# Nanobody mutations at the interface with a clostridial CheW-like domain

The starting design was a nanobody (VHH) set against a CheW-like domain-containing protein from an unclassified Clostridium. All structures and binding effects described here were predicted by computation, not measured. Residues are numbered sequentially along each chain, without an antibody numbering scheme.

Target sequence: METPYMLIYTGNLYFLIETDRIEAVVSRQKRMSGEVPVFLLDRLCGLTGDGENEYVLLLNAGDAKFGIAVEMAEGLLNVKDTDQLFLPEEVRCRANQYLEAAVPIDREECPAAYCVNVLELYKKAVETEPSYWM

Starting nanobody: QVQLQESGGGLVQAGGSLRLSCAKSGRGTIFLTVGWFRQAPGKEREFVAAIGLLNDKTNYADSVKGRFTILRDKGMNTAYLQMNSLEPEDTAVYYCAADTRAYPNPETFEFWGQGTQVTVSS

Backbone model:
Amino acid sequence: METPYMLIYTGNLYFLIETDRIEAVVSRQKRMSGEVPVFLLDRLCGLTGDGENEYVLLLNAGDAKFGIAVEMAEGLLNVKDTDQLFLPEEVRCRANQYLEAAVPIDREECPAAYCVNVLELYKKAVETEPSYWM
Amino acid sequence: QVQLQESGGGLVQAGGSLRLSCAKSGRGTIFLTVGWFRQAPGKEREFVAAIGLLNDKTNYADSVKGRFTILRDKGMNTAYLQMNSLEPEDTAVYYCAADTRAYPNPETFEFWGQGTQVTVSS
Repeated sequence: METPYMLIYTGNLYFLIETDRIEAVVSRQKRMSGEVPVFLLDRLCGLTGDGENEYVLLLNAGDAKFGIAVEMAEGLLNVKDTDQLFLPEEVRCRANQYLEAAVPIDREECPAAYCVNVLELYKKAVETEPSYWM
Repeated sequence: QVQLQESGGGLVQAGGSLRLSCAKSGRGTIFLTVGWFRQAPGKEREFVAAIGLLNDKTNYADSVKGRFTILRDKGMNTAYLQMNSLEPEDTAVYYCAADTRAYPNPETFEFWGQGTQVTVSS
């Protein structure tokens, strides 16, 4: 069984977001209704990135919508279930509930990407202030 | 900055085939949907076909179903419209359009090409 993901980069790491959760990918300068909260993904993950967050993925979390700002959206990757390396229980905690698995990727400098549970990411995001509204 | 450029239009006899191409140039925008529209003389522009780039889901106008096929490259920079069994009624200027949303309404595509003429002679 394979699942399509979008490969994104921020905070010096790669992440995978299921395509079924993605409604649009827009520029950070895009003006919309002002009703969509946008969070910096690297900040949500406790990371510090080197680049500008130029892209916003507009995501659905059930009935809720939110944006995550990222440095790059690199394209699609079909991930086999057998390629997912789930996080061991001894490293799982409240702060990382939104990370489900690591997946090997063809990048010498960063050989893994992390599958994101969008619903859990949303739960974490609403505990913080949005960086801006879109 | 980002532009869409159509190519492959021209004159073809009824029953013939033609393939249109739409190339993206420029940087800074990621399209999630690409489509084709057409406008015949004296008529309103009408939807022809679209493809979602996240899932390759296609939609066609009833008037072209079974005759036209929308395709795209893996690189997300080029889309095609394969037009078979062309009829004189298919004569129009064909426009490539694209959008950053996964499921845009046909009337609200944000990015447009300049158009390419397709003429089908009887």

All three binding loops met the target. In CDR1, Ile30 lay against target Val25, Tyr55 and Ala73, and Leu32 against target Ala24 and Val25. Leu54 of CDR2 covered target Thr19, Ile22 and Leu76. CDR3 ran along a target strand, with backbone hydrogen bonds from Thr100 to target Val25 and from Ala102 to target Glu23, while its Glu110 formed a salt bridge with target Lys30. Mutated positions below always belong to the nanobody.

## CDR3 and the target strand

Tryptophan in place of Arg101 was predicted to stabilize the complex. The arginine had rested only on target Ala24, whereas the tryptophan also reached target Glu23, Met32 and Leu58. Its broad ring probably covered this largely nonpolar patch better than a flexible, charged chain could. The mutation was kept.

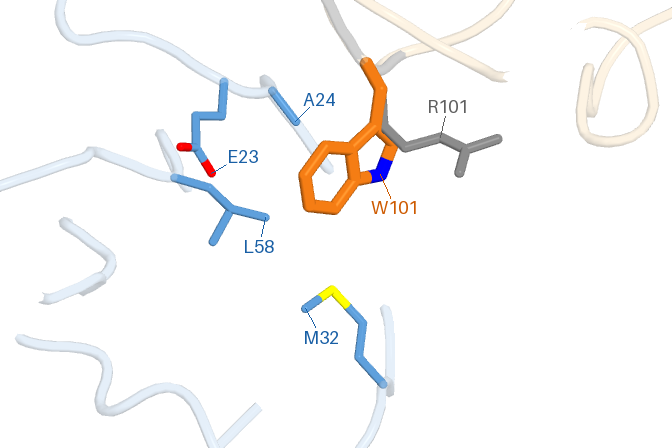
Tryptophan (orange) in place of Arg101 (gray), with target Glu23, Ala24, Met32 and Leu58 in blue. Each close-up shows one of several predicted models, with close polar atoms joined by dashes; some don't hold up in repeat predictions, and the text doesn't count them.

The next design added glycine in place of Leu54 and asparagine in place of Ala102, and was predicted to stabilize the complex further. Asn102 retained the backbone bond to target Glu23, packed against that residue and added a hydrogen bond to the backbone of target Ile22. Gly54 gave up the leucine's packing and only grazed target Leu76, and the Glu110 salt bridge disappeared. The new hydrogen bond may have helped, but the mutations were not tested apart. Both were carried forward.

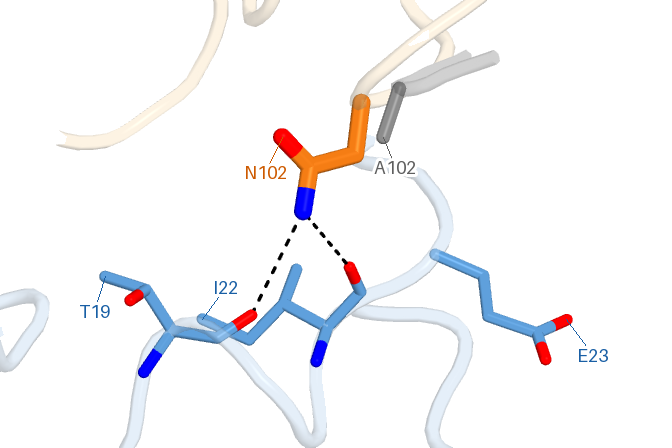
Asparagine in place of Ala102, with target Thr19, Ile22 and Glu23.

Alanine in place of Thr29, arginine in place of Tyr103, serine in place of Asn105 and isoleucine in place of Pro106 were together predicted to stabilize the complex. None of these positions touched the target consistently before or after, so the contacts did not explain the gain. This became the best design so far.

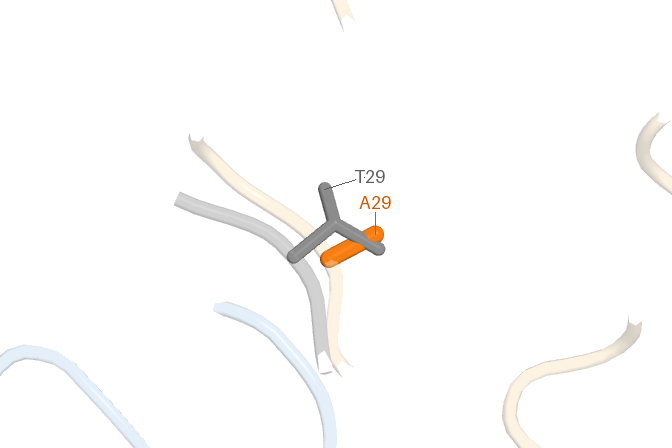
Alanine in place of Thr29, with no target residue near enough to be drawn.

## CDR1 and CDR2

A design with valine in place of Gly28, glutamate in place of Leu32, isoleucine in place of Gly54 and serine in place of Asn55 was predicted to destabilize the complex severely. It yielded no reliable binding arrangement, so its contacts could not be read. Previously, both glycines had just brushed the target, Asn55 had hydrogen-bonded to target Asn78, and Leu32 had lain on target Ala24 and Val25. A charge on that nonpolar surface was one plausible cause among several. The set was discarded.

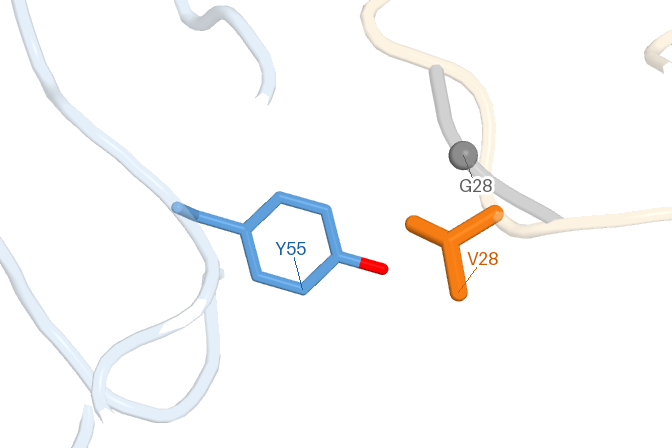
Valine in place of Gly28, laid onto the earlier design's pose, with target Tyr55.

With threonine in place of Lys57, the prediction was a more stable complex. The lysine had formed a salt bridge with target Asp20, and the threonine made no lasting contact. The lost contact did not account for the gain, although exposed salt bridges often contribute little because water competes for both charges. Thr57 joined the best design so far.

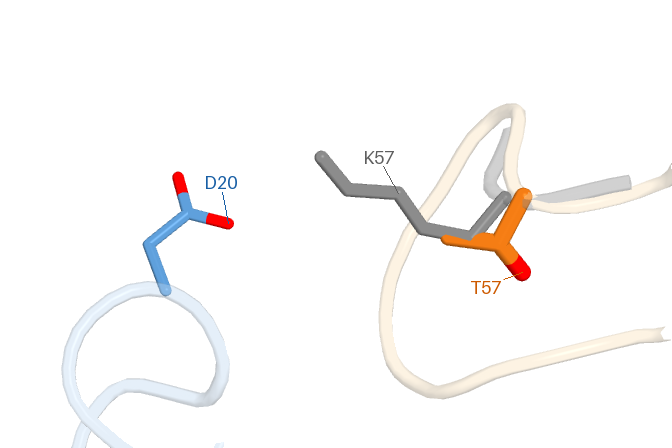
Threonine in place of Lys57, with target Asp20.

Arginine in place of Gly54 was predicted to destabilize the complex. The glycine had lightly touched target Pro4 and Thr19. The arginine packed against Pro4, but nanobody Asn102 lost its packing on target Glu23, suggesting that a side chain here disturbed the fit elsewhere. Glycine was retained.

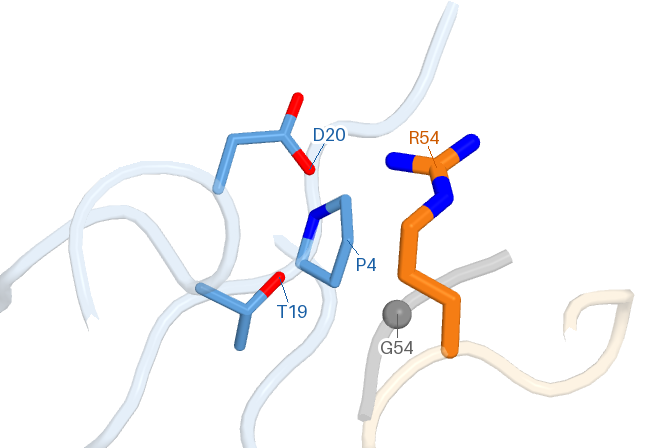
Arginine in place of Gly54, with target Pro4, Thr19 and Asp20.

Serine in place of Gly28, combined with threonine in place of Gly54, was predicted to destabilize the complex strongly. Ser28 still skimmed target Tyr55, and Thr54 settled on target Thr19 and Leu76. However, nanobody Ile30 shifted from target Tyr55 toward Met6, Leu32 left target Val25, and Leu53 left target Met6. Even small side chains seemed to unsettle the neighboring hydrophobic contacts, and neither was adopted.

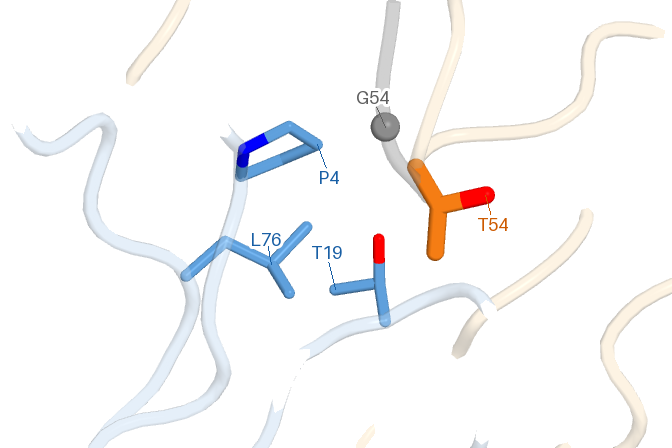
Threonine in place of Gly54, with target Pro4, Thr19 and Leu76.

Threonine in place of Leu53 and phenylalanine in place of Gly54 also brought a large predicted destabilization. Phe54 took over the patch that Leu53 had occupied, formed by target Met6, Thr19, Ile22 and Leu76, leaving Thr53 in marginal contact with Leu76. The Glu110 salt bridge returned, but framework Lys74 lost its backbone bond to target Leu76, and framework Met76 came off target Met6 and Gly75. Filling the patch from the adjacent position apparently pulled the framework away. The pair was rejected.

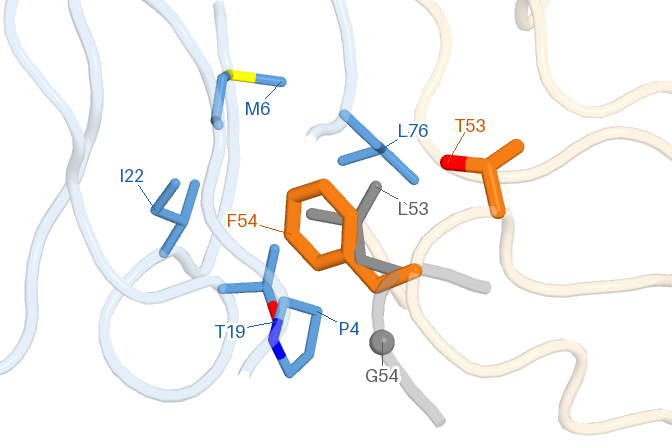
Phenylalanine in place of Gly54 and threonine in place of Leu53, with target Pro4, Met6, Thr19, Ile22 and Leu76.

## CDR1 and CDR3

Tryptophan in place of Arg27, alanine in place of Gly28, valine in place of Thr100 and serine in place of Arg103 were jointly predicted to destabilize the complex greatly. No dependable pose emerged. In the best design so far, Arg27 paired with target Glu54, and Arg103 had come to pair with target Asp20, the former partner of Lys57. Removing both salt bridges may have contributed, but no single mutation could be blamed, and none was kept.

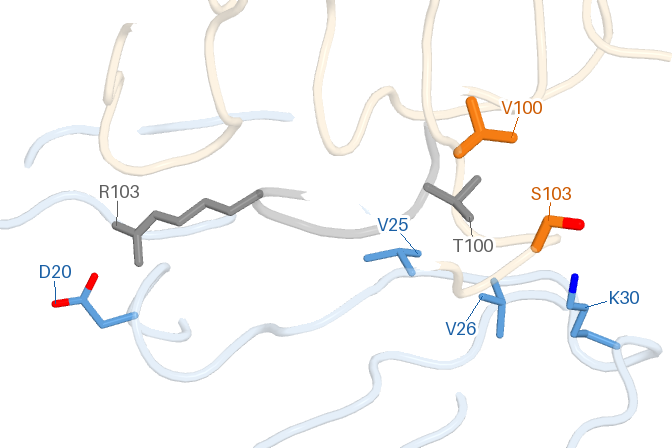
Valine in place of Thr100 and serine in place of Arg103, laid onto the earlier design's pose, with target Asp20, Val25, Val26 and Lys30.

Another design carried lysine in place of Arg27, leucine in place of Gly28, aspartate in place of Asn55 and isoleucine in place of Thr100, and was predicted to be far less stable in complex. Its placement was likewise uncertain. Lysine preserved the charge that had faced target Glu54, while aspartate introduced a negative charge where Asn55 had lain near target Glu2. Like the preceding design, it also altered Gly28 and Thr100, and it too was dropped.

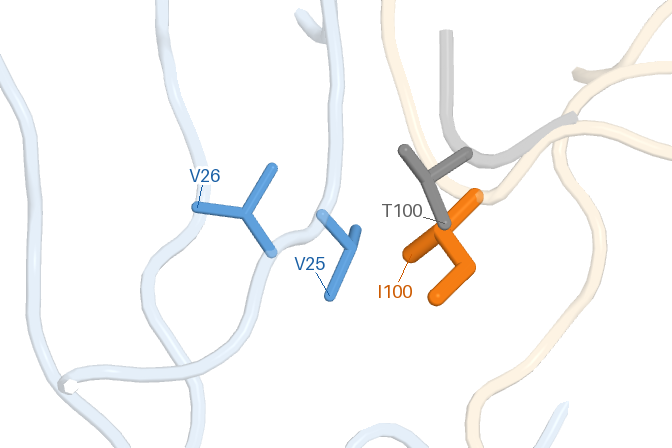
Isoleucine in place of Thr100, laid onto the earlier design's pose, with target Val25 and Val26.

On its own, isoleucine in place of Gly28 was predicted to destabilize the complex sharply. The glycine's light contact with target Ser27 and Tyr55 vanished, and nanobody Leu53 lost target Met6. Glycine can adopt backbone angles that other residues disfavor, so CDR1 may have depended on it for shape. This would fit every design that replaced Gly28, and the glycine stayed.

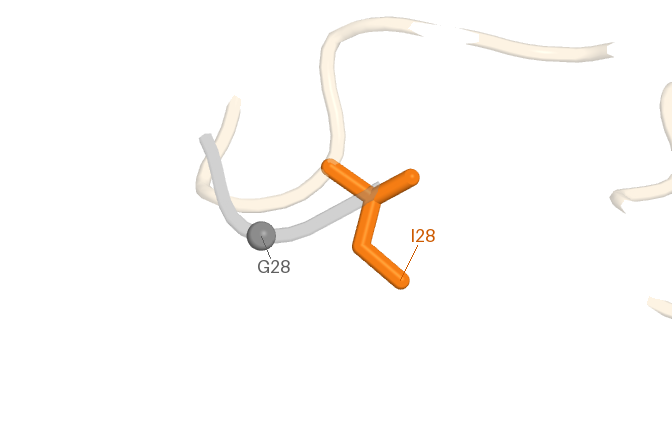
Isoleucine in place of Gly28, with the old binder laid onto the new pose and no target residue near enough to be drawn.

A large destabilization was predicted for phenylalanine in place of Leu32 together with tyrosine in place of Arg103. Phe32 kept target Ala24 and Val25 and extended to Met6 and Ile22, both of which nanobody Leu53 lost, suggesting competition for the same surface. Tyr103 hardly reached target Glu23 and gave up the bridge to Asp20, while Ile30 left target Tyr55. A new backbone bond from Gly28 to target Ser27 and the restored Glu110 bridge did not compensate, and the design was set aside.

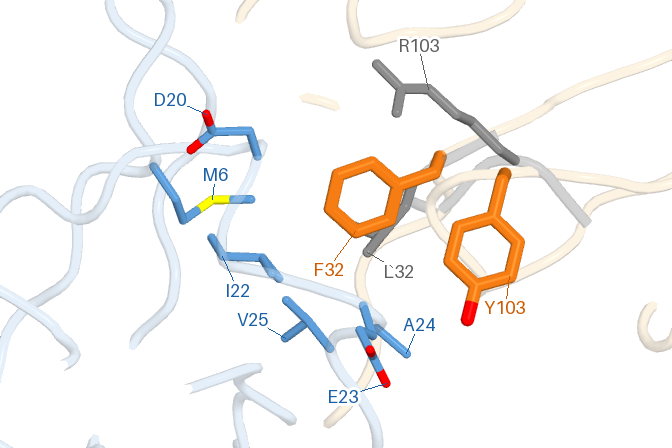
Phenylalanine in place of Leu32 and tyrosine in place of Arg103, with target Met6, Asp20, Ile22, Glu23, Ala24 and Val25.

## The target surface from Thr19 to Val26

Arginine in place of Asn102 was predicted to destabilize the complex. It preserved the asparagine's contacts with target Ile22 and Glu23, and added a hydrogen bond to the backbone of target Thr19 and a salt bridge with target Asp20. These contacts did not explain the decline, though ordering a long, charged side chain beside Arg103 may have been costly. Asn102 remained.

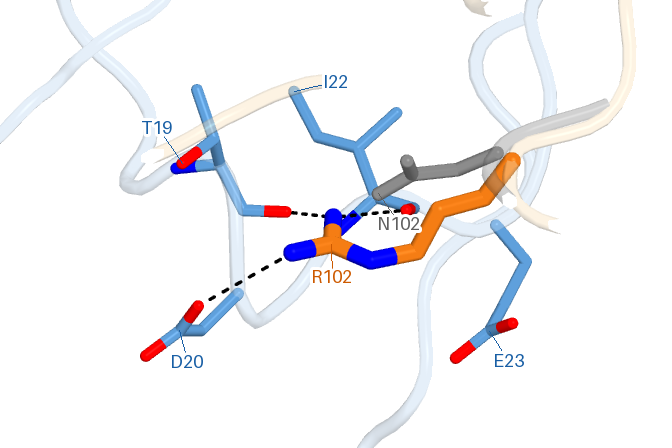
Arginine in place of Asn102, with target Thr19, Asp20, Ile22 and Glu23.

Serine in place of Leu53, with tyrosine in place of Thr100, gave a complex predicted to be much less stable. Ser53 still touched target Thr19 and Leu76 and gained a backbone hydrogen bond to Thr19, but no longer covered Met6 or Ile22. Tyr100 lay on target Val26 and Lys30 without the backbone bond to Val25. Although the Glu110 bridge reappeared, Asn102 lost its bond to target Ile22 and its packing on Glu23. Both the hydrophobic patch and the strand pairing appeared compromised, and the mutations were not retained.

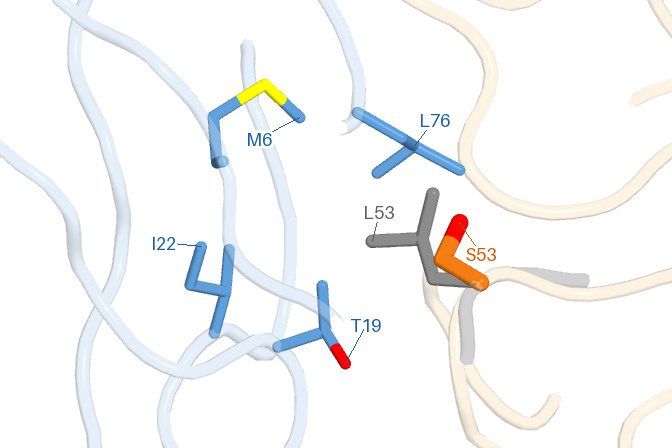
Serine in place of Leu53, with target Met6, Thr19, Ile22 and Leu76.

Glutamate in place of Asn102 was predicted to destabilize the complex substantially. The contacts with target Glu23 survived, but the hydrogen bond to the Ile22 backbone did not. Unlike asparagine or arginine, a charged glutamate side chain cannot donate a hydrogen bond, and it was probably also repelled by target Asp20 and Glu23. It was not adopted.

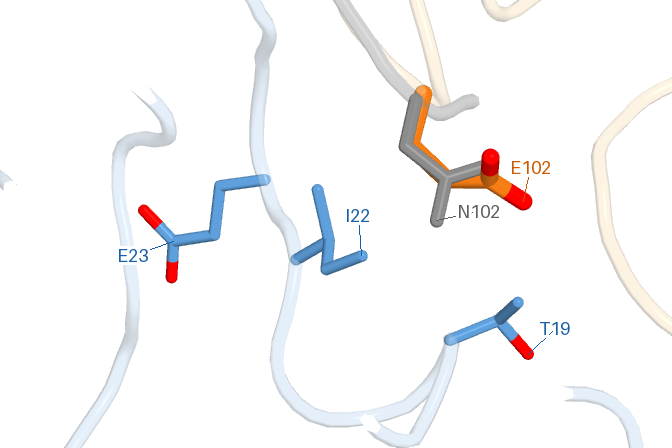
Glutamate in place of Asn102, with target Thr19, Ile22 and Glu23.

## The complete interface

The best design overall was the one completed by threonine in place of Lys57. It differed from the start by Ala29, Gly54, Thr57, Trp101, Asn102, Arg103, Ser105 and Ile106, had a confidently modelled interface, and was predicted to form a far more stable complex.

Final nanobody: QVQLQESGGGLVQAGGSLRLSCAKSGRGAIFLTVGWFRQAPGKEREFVAAIGLGNDTTNYADSVKGRFTILRDKGMNTAYLQMNSLEPEDTAVYYCAADTWNRPSIETFEFWGQGTQVTVSS

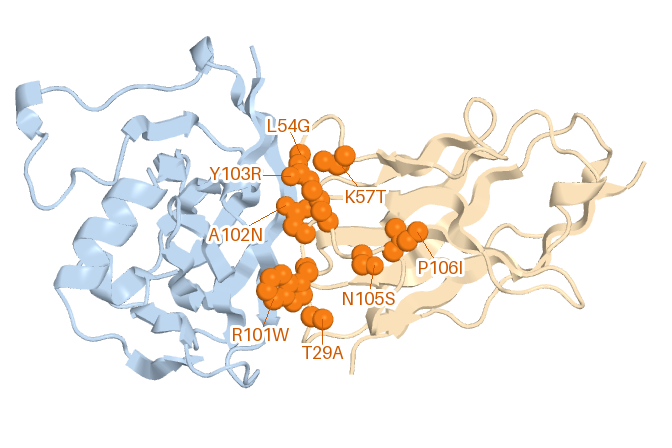
The whole final complex, with the target in pale blue, the nanobody in pale orange and side chains that differ from the start as orange spheres.

The predictions favored a binder that paired its CDR3 backbone with target Glu23 and Val25, placed a large aromatic residue at 101 against target Met32 and Leu58, and offered a compact, neutral hydrogen-bond donor at 102. Aliphatic side chains at 30, 32 and 53 covered the surface around target Tyr55, Val25, Met6 and Ile22, while framework Lys74 and Met76 held the region around target Leu76. Arginines at 27 and 103 met target Glu54 and Asp20, although their individual contributions were not isolated.

The predictions disfavored replacing Gly28 or Gly54 and putting either charge at 102. Designs with a small polar residue at 53, glutamate or phenylalanine at 32, or a replacement for Thr100 also fared poorly, but always alongside other mutations. Extra contacts were generally not favored when they came at the expense of existing packing or backbone bonds.